# A nanobody against a DUF1841 family protein

The binder covers a surface of helices and adjoining loops on its target, a DUF1841 family protein from Alphaproteobacteria. Nothing here was measured: all structures and effects on binding are computed.

Target sequence: MQRYDPLEAPDPQEWLALEEQERIAVTKDYHQRARIRLPNATAHAIGHVIVENQIALGDKMPARRTAQRLMEEGLDRHEAIHAIGVVLMGHLHELMKAAKSDGDPNARYFAELERLTAKDWRNLE

Starting nanobody: DVQLQESGGGLVQAGGSLRLSCAASGSNSLIVLMGWWRQAPGKEREFVARIDYEGTIKLADSVKGRFTISIDSAENTLALQMNRLKPEDTAVYYCFAYAVQIYWGQGTQVTVSS

Modelled complex:
């Protein structure tokens, strides 16, 4: 695979053809080359990879259109991935914390993505 | 899509043991979280146990010391060892996995008779 750069969408078929450990490795390599300092580089890379996987699945997941909308609202692609990643990490945290389940957790995550805006992300500055 | 197939449920007397298995297939996406939930008749589905990609385990308080969760990476199979079973452990046990979203198995019945 050529070098991964989150500012440019990878070809979905090439991305999904990689082994998952390779996806994690190329994502970690980007953050190291960009000198982005992270408290937990592996956890960050995994969240980043999950978002890219969701985007690569296209219309099956809301993530691709959410990223496109966030970029139309003024984020670059890497910022859009991180904005979705914050929602994803909150979703996973609720799943890991929950003692009981009411409703469809997938639908809850999808609804949160539909509400996400670039203004929400910028206000977390 | 991830497909999950549970096995190992059945009828057992109180104090007995069962081992549940869950085989995952279908997706080339990283499974970051796997585990078990259960649902007794007339009750909400409740958490039982989970293990993440780093091997970190959490068990519900009601099953600590009696249940063990593990992954056989060679067989890509999640296991739940259930010891010292009680009638209140009677439920349908659902395997779950998180990859790009949550996937659920069809469930396997565990019945613990007094």
């Amino acid at each position: 695979m050529q070098r991964y750069d989150p500012l440019e969408a990878p070809d979905p078929q090439e991305w999904l053809a990689l082994e998952e450990q390779e996806r994690i490795a190329v994502t970690k390599d980007y953050h190291q080359r960009a000198r982005i300092r992270l408290p937990n580089a592996t956890a960050h890379a995994i969240g980043h990879v999950i978002v890219e996987n969701q985007i690569a699945l296209g219309d099956k997941m809301p993530a691709r259109r959410t990223a496109q909308r966030l970029m139309e609202e003024g984020l670059d692609r890497h910022e859009a991935i991180h904005a979705i990643g914050v929602v994803l990490m909150g979703h996973l945290h609720e799943l890991m914390k929950a003692a009981k389940s009411d409703g469809d957790p997938n639908a809850r995550y999808f609804a949160e993505l539909e509400r996400l805006t670039a203004k929400d992300w910028r206000n977390l500055e | 899509d991830v497909q999950l197939q549970e096995s190992g449920g059945g009828l057992v007397q109180a104090g007995g043991s069962l081992r549940l298995s869950c085989a995952a297939s279908g997706s080339n996406s990283l499974i970051v979280l796997m585990g078990w939930w259960r649902q007794a008749p007339g009750k909400e589905r409740e958490f039982v146990a989970r293990i993440d990609y780093e091997g970190t385990i959490k068990l519900a308080d009601s099953v600590k010391g009696r249940f063990t969760i593990s992954i056989d990476s060679a067989e890509n199979t999640l296991a739940l060892q259930m010891n010292r079973l009680k009638p209140e452990d009677t439920a349908v046990y659902y395997c779950f996995a998180y990859a790009v979203q949550i996937y659920w198995g069809q469930g396997t019945q565990v019945t613990v008779s007094s």

Numbering is sequential along each chain, not by an antibody scheme. Replaced residues are always the binder's, and the residues they touch are the target's.

## The three binding loops

In CDR3, Tyr98 rests on the target's Leu88, His91, Leu92 and Leu95, while Gln101 touches Met61 and hydrogen-bonds to Asn106. Were the binder to carry Tyr98Phe/Gln101Met, how would it fare?

Prediction: Better than the start, so both replacements are kept. Phe98 retains the same neighbours, and Met101 trades the hydrogen bond for contact with Phe110. Less polar side chains probably suit these largely hydrophobic patches.

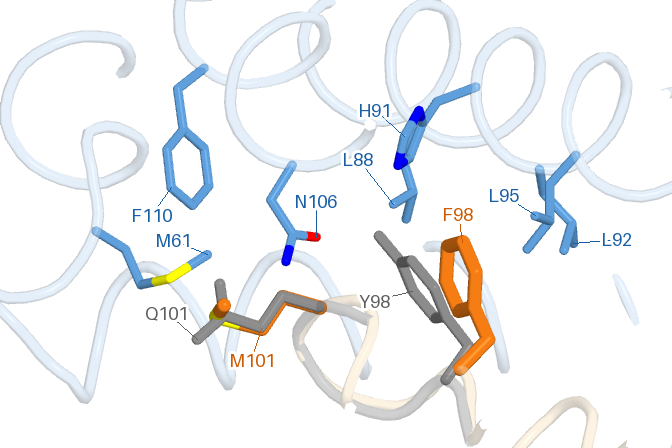
Tyr98Phe/Gln101Met near target Met61, Leu92 and Phe110, with old side chains gray, new ones orange and target residues blue. These views use one predicted model apiece and draw its polar contacts as dashes; the text goes by what most predictions agree on, which may be fewer bonds.

Leu30 touches Glu20, Ile24 and Ile46, Leu33 grazes Leu92, Leu95 and Met96, and Ile102 meets Leu95 and Pro105. Does Leu30Trp/Leu33Met/Ile102Thr sacrifice binding strength?

Prediction: No, it is about preserved, and the best design so far stays. Trp30 adds a backbone hydrogen bond to Glu20 and Met33 settles against Leu95 and Met96, but Thr102 loses Leu95. These may cancel.

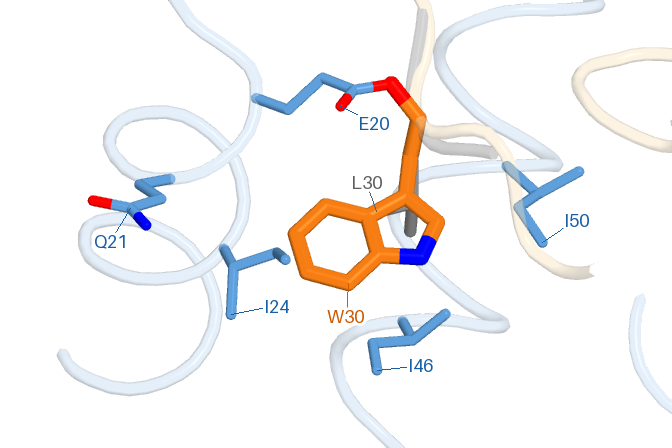
Leu30Trp beside target Glu20, Ile24 and Ile46.

Asn28 hydrogen-bonds to Arg23 and the backbone of Leu16 and Leu18, Tyr53 touches Ile46, and Ile102 meets Leu95 and Pro105. Does Asn28His/Tyr53His/Ile102Gln weaken or strengthen the association?

Prediction: It weakens it greatly. His53 keeps Ile46 and Gln102 gains a hydrogen bond to His91, but His28 loses the asparagine's bonds, a plausible cause. The binder's framework also loses contact with target Ser101.

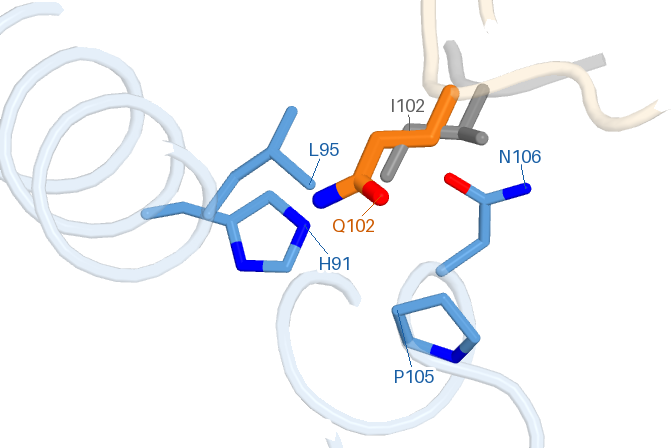
Ile102Gln beside target His91, Leu95 and Pro105.

Val32 rests on Ile50, while Lys58 has no steady partner. Where does Val32Ile/Lys58Leu stand against the best design so far?

Prediction: Behind it. Ile32 adds Ile46 and Leu58 brushes Met96, but the binder's Asn28, Arg45 and Arg50 each lose a hydrogen bond to the target backbone, perhaps through a shift in seating.

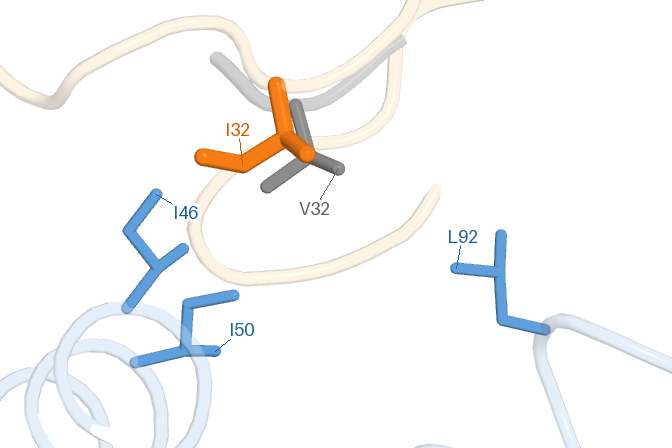
Val32Ile among target Ile46, Ile50 and Leu92.

Asn28 bonds to Leu16, Leu18 and Arg23, and Val100 lies against Asn53, Gln54 and Leu57. How would a binder carrying Asn28Gln/Val100Trp fare?

Prediction: Far worse, with no reliable placement on the target. Glutamine may be too long or tryptophan too bulky, but there are no contacts to judge by.

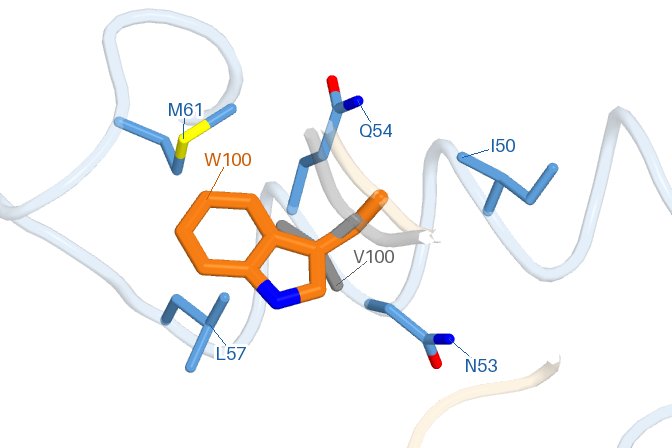
Val100Trp near target Asn53, Gln54 and Leu57.

## CDR1 and its partners in CDR2 and CDR3

Ser29 only grazes Glu20 and Arg23, and Val32 rests on Ile50. Does Ser29Phe/Val32Ile cost binding strength?

Prediction: No, strength improves, and this becomes the best design so far. Phe29 spreads over Leu16, Arg23, Asn53 and Leu57, while Ile32 simply keeps Ile50. The ring probably covers surface that serine left empty, though neither replacement is tested alone.

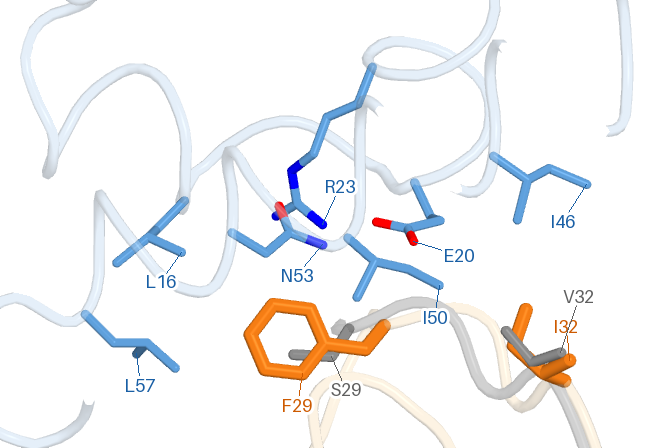
Ser29Phe/Val32Ile with target Leu16, Arg23, Ile50, Asn53 and Leu57.

Leu30 touches Glu20 and Ile46, and Arg50 lies on Met96, hydrogen-bonding to its backbone. Does Leu30Tyr/Arg50Ile strengthen or weaken the association?

Prediction: It weakens it. Tyr30 loses Ile46 and a backbone bond to Glu20. Ile50 of the binder still touches Met96, but its hydrocarbon side chain cannot hydrogen-bond. Either loss could matter.

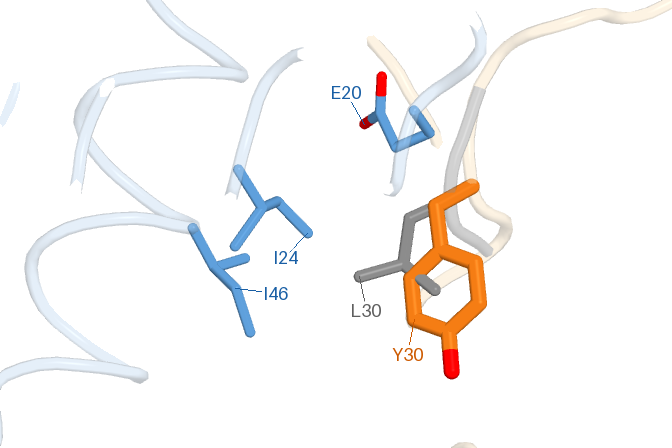
Leu30Tyr near target Glu20, Ile24 and Ile46.

Phe29 covers Leu16, Arg23, Asn53 and Leu57, and Arg50 bonds to Met96. Where does Phe29Ser/Arg50Leu rank against the best design so far?

Prediction: Far behind. Ser29 hardly reaches the target, Leu50 cannot make arginine's bond, and the binder's Asn28 releases Arg23. The ring and the bond probably both count.

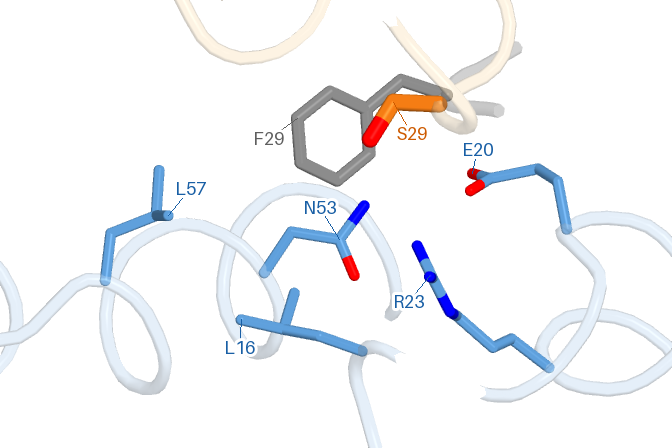
Phe29Ser facing target Leu16, Arg23, Asn53 and Leu57.

## CDR3 and the leucine patch

Lys58 lacks a steady partner, Phe98 sits on Leu88, Leu92 and Leu95, and Met101 touches Met61 and Asn106. What if the binder carried Lys58Leu/Phe98Tyr/Met101Glu?

Prediction: It would fare far worse. Leu58 finds Lys97 and Tyr98 swaps Leu88 for His91, while Glu101 leaves Met61 and only skims Asn106. A charge is probably ill suited to that hydrophobic spot.

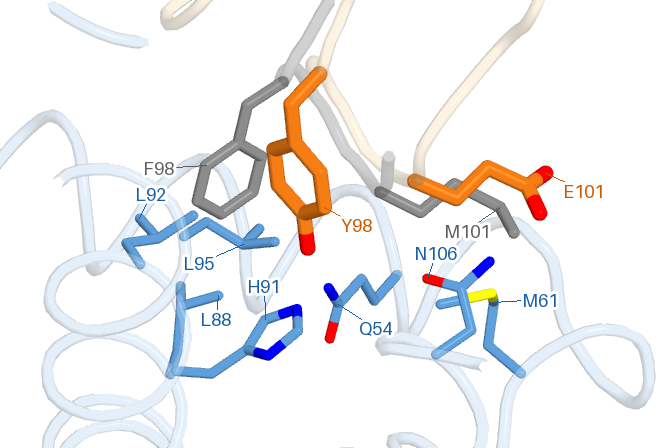
Phe98Tyr/Met101Glu near target Met61, His91, Leu92 and Asn106.

Thr56 has no steady contact, Ala99 grazes Ile50, and Ile102 meets Leu95 and Pro105. Does Thr56Ser/Ala99Leu/Ile102Leu give up binding strength?

Prediction: No, it gains strength, and all three replacements carry forward. Their own contacts do not explain why: Ser56 and Leu99 add none, and Leu102 loses Leu95. Elsewhere, the binder's Arg45 bonds to the Gly103 backbone and its Phe47 and Lys58 reach Ala98, although its Trp37 loses contacts.

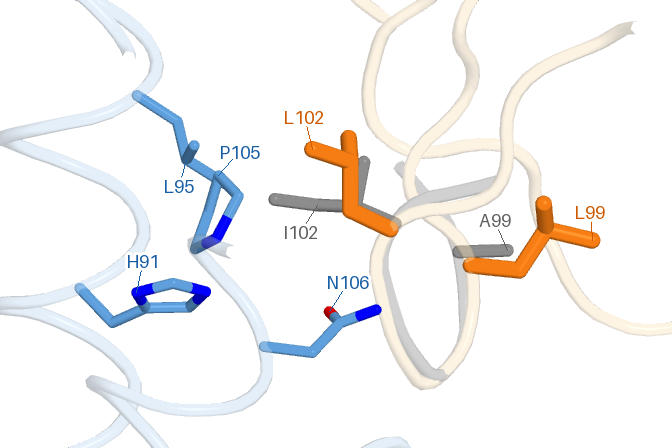
Ile102Leu and Ala99Leu, with target His91, Leu95, Pro105 and Asn106.

Leu30 touches Glu20 and Ile46, Leu99 grazes Ile50, and Val100 rests on Leu57. Does Leu30Tyr/Leu99Lys/Val100Glu loosen or tighten the association?

Prediction: It loosens it greatly. Tyr30 leaves Ile46 for Gln21 and Ile24, and the binder's Asn28 loses its bonds to Leu18 and Arg23. Lys99 and Glu100 keep the old contacts but put charges beside hydrophobic residues, which may be costly.

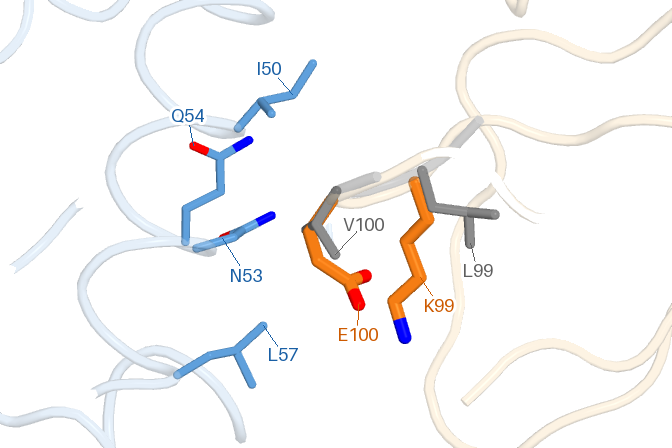
Val100Glu and Leu99Lys near target Ile50, Gln54 and Leu57.

Phe29 covers the patch around Leu16 and Leu57, and Phe98 the one around Leu92 and Leu95. Where does Phe29Asn/Phe98Asn stand?

Prediction: Far behind the best design so far, with no dependable binding position. Small polar amides presumably cannot stand in for both rings.

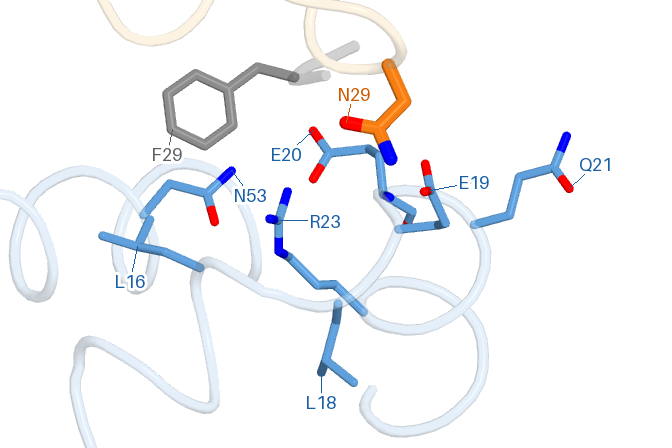
Phe29Asn, laid onto the earlier design's pose, near target Leu16, Arg23 and Asn53.

## The surface from Leu18 to Leu95

Asn28 bonds to Leu18 and Arg23, Tyr53 touches Ile46, and Leu99 grazes Ile50. How would the binder do with Asn28Met/Tyr53His/Leu99Val?

Prediction: Far worse. His53 and Val99 keep their neighbours, but Met28 only brushes Leu16 and Arg23, and the binder's Arg50 loses its bond to Met96. The missing hydrogen bonds are a likely cause.

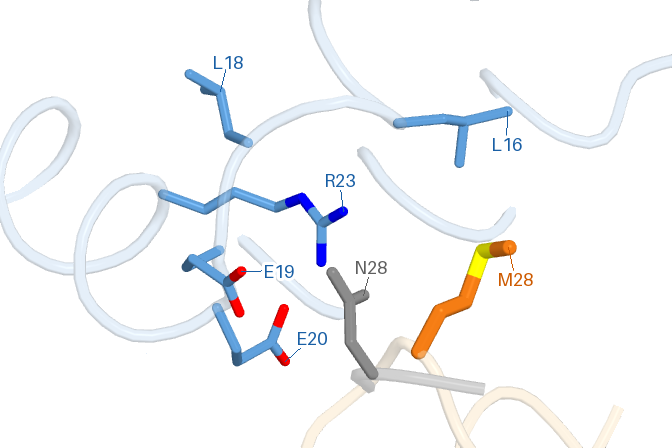
Asn28Met near target Leu16, Leu18 and Arg23.

Leu30 touches Glu20 and Ile46, Phe98 the leucine patch and His91, and Leu102 Pro105. Does Leu30His/Phe98Val/Leu102Asp sacrifice binding strength?

Prediction: Yes, heavily, and no trustworthy complex emerges. Shrinking one hydrophobic side chain and making two others polar may remove too much packing.

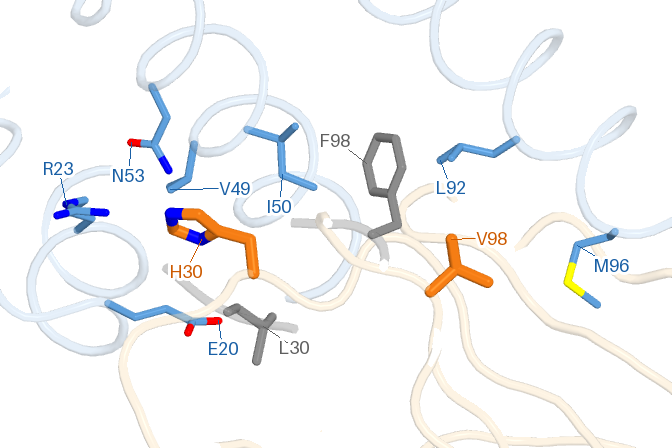
Leu30His/Phe98Val with target Glu20, Ile50, Leu92 and Met96.

Leu30 meets Glu20 and Ile46, and Phe98 meets Leu88, His91, Leu92 and Leu95. Is the association weaker or stronger with Leu30Tyr/Phe98Trp?

Prediction: Weaker. Trp98 keeps those partners and adds Ile50, but Tyr30 again loses Ile46. That loss, or crowding by the larger ring, may outweigh the gain.

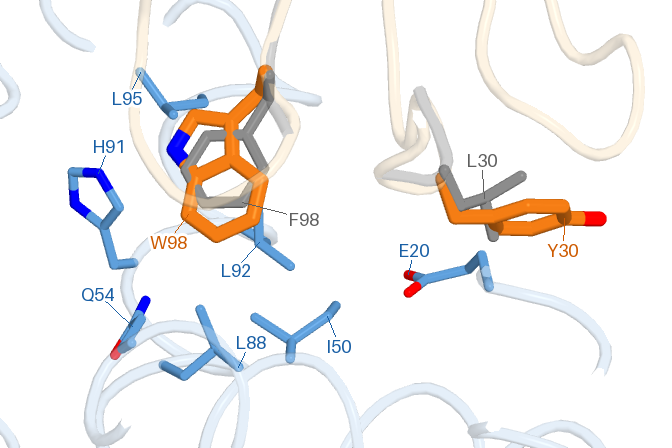
Phe98Trp and Leu30Tyr with target Glu20, Ile50, Leu92 and Leu95.

Asn28 bonds to Leu18 and Arg23, and Leu33 rests on Met96. Where does Asn28Val/Leu33Val fall relative to the best design so far?

Prediction: Far behind. Val33 keeps Met96, but Val28 makes neither bond, and the binder's Phe29 slips off Arg23. Asparagine probably helps seat this loop.

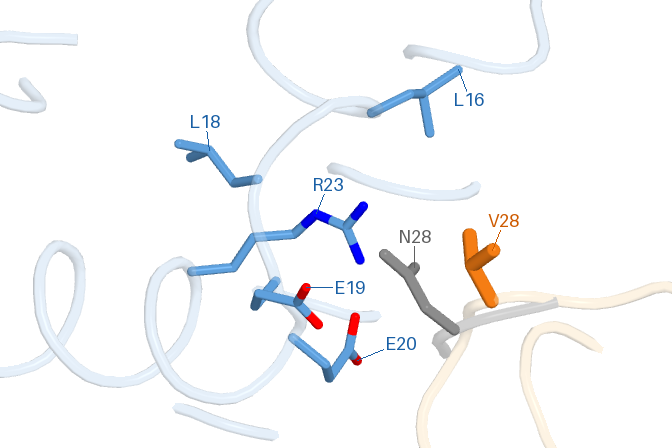
Asn28Val near target Leu18 and Arg23.

## The patches around Leu57 and Met61

Phe29 covers Leu16, Arg23, Asn53 and Leu57, Tyr53 touches Ile46, and Met101 meets Met61, Asn106 and Phe110. Were the binder to carry Phe29Leu/Tyr53Phe/Met101Tyr, how would it fare?

Prediction: Far worse. Phe53 and Tyr101 keep their partners, whereas Leu29 makes only glancing contacts. This suggests that position 29 needs a broad ring, beyond mere hydrophobicity.

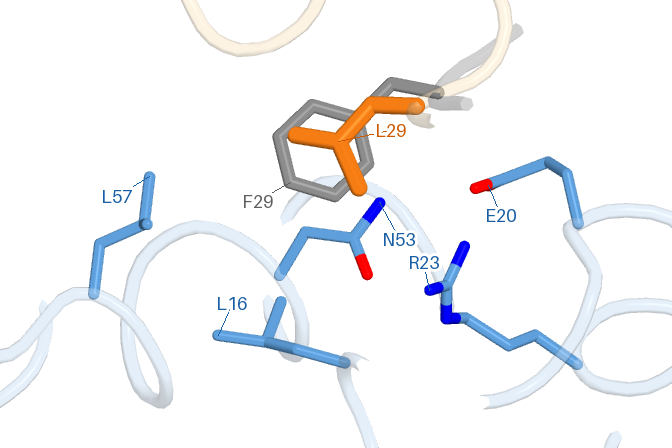
Phe29Leu facing target Leu16, Arg23, Asn53 and Leu57.

Arg50 bonds to Met96, and Met101 spans Met61, Asn106 and Phe110. Does Arg50Phe/Met101Thr cost binding strength?

Prediction: Yes, a great deal. Phe50 touches Met96 without the bond, and Thr101 reaches only Met61, probably because it is too short.

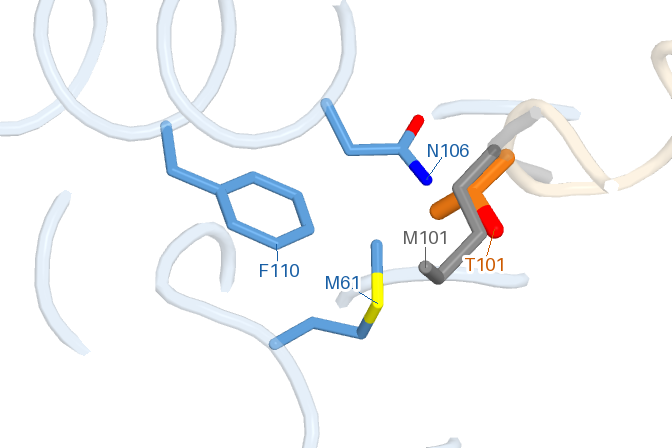
Met101Thr near target Met61, Asn106 and Phe110.

## What the target wants

The best design overall carries Ser29Phe/Val32Ile/Thr56Ser/Tyr98Phe/Ala99Leu/Gln101Met/Ile102Leu. It is predicted to bind far better than the start, with a confidently modelled interface.

Final nanobody: DVQLQESGGGLVQAGGSLRLSCAASGSNFLIILMGWWRQAPGKEREFVARIDYEGSIKLADSVKGRFTISIDSAENTLALQMNRLKPEDTAVYYCFAFLVMLYWGQGTQVTVSS

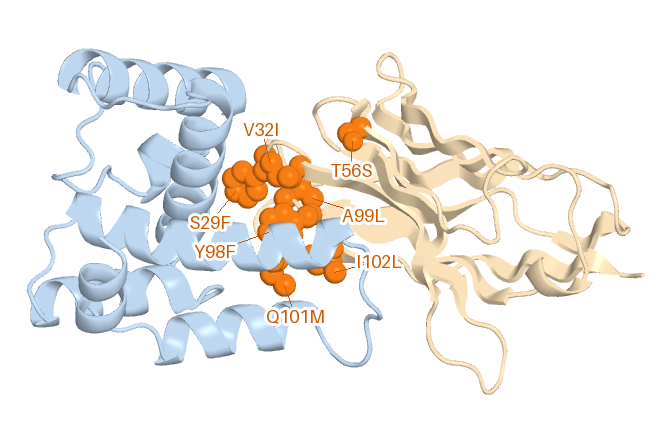
The final complex, target pale blue and binder pale orange, with side chains that differ from the start as orange spheres.

Because replacements came in groups, each preference is an inference. The predictions favor phenylalanine at binder position 29, over target Leu16 and Leu57, and at 98, on Leu88, Leu92 and Leu95. They favor a long, flexible methionine at 101, reaching Met61 and Phe110, and aliphatic side chains at 30, 32, 100 and 102, though a design with Trp30 and Thr102 holds level.

They also favor keeping the binder's Asn28 and Arg50, which hydrogen-bond to the target backbone: every design replacing either falls behind. They argue against smaller side chains at 29 and 98, tyrosine at 30, leucine at 58, and charges at 99 through 102.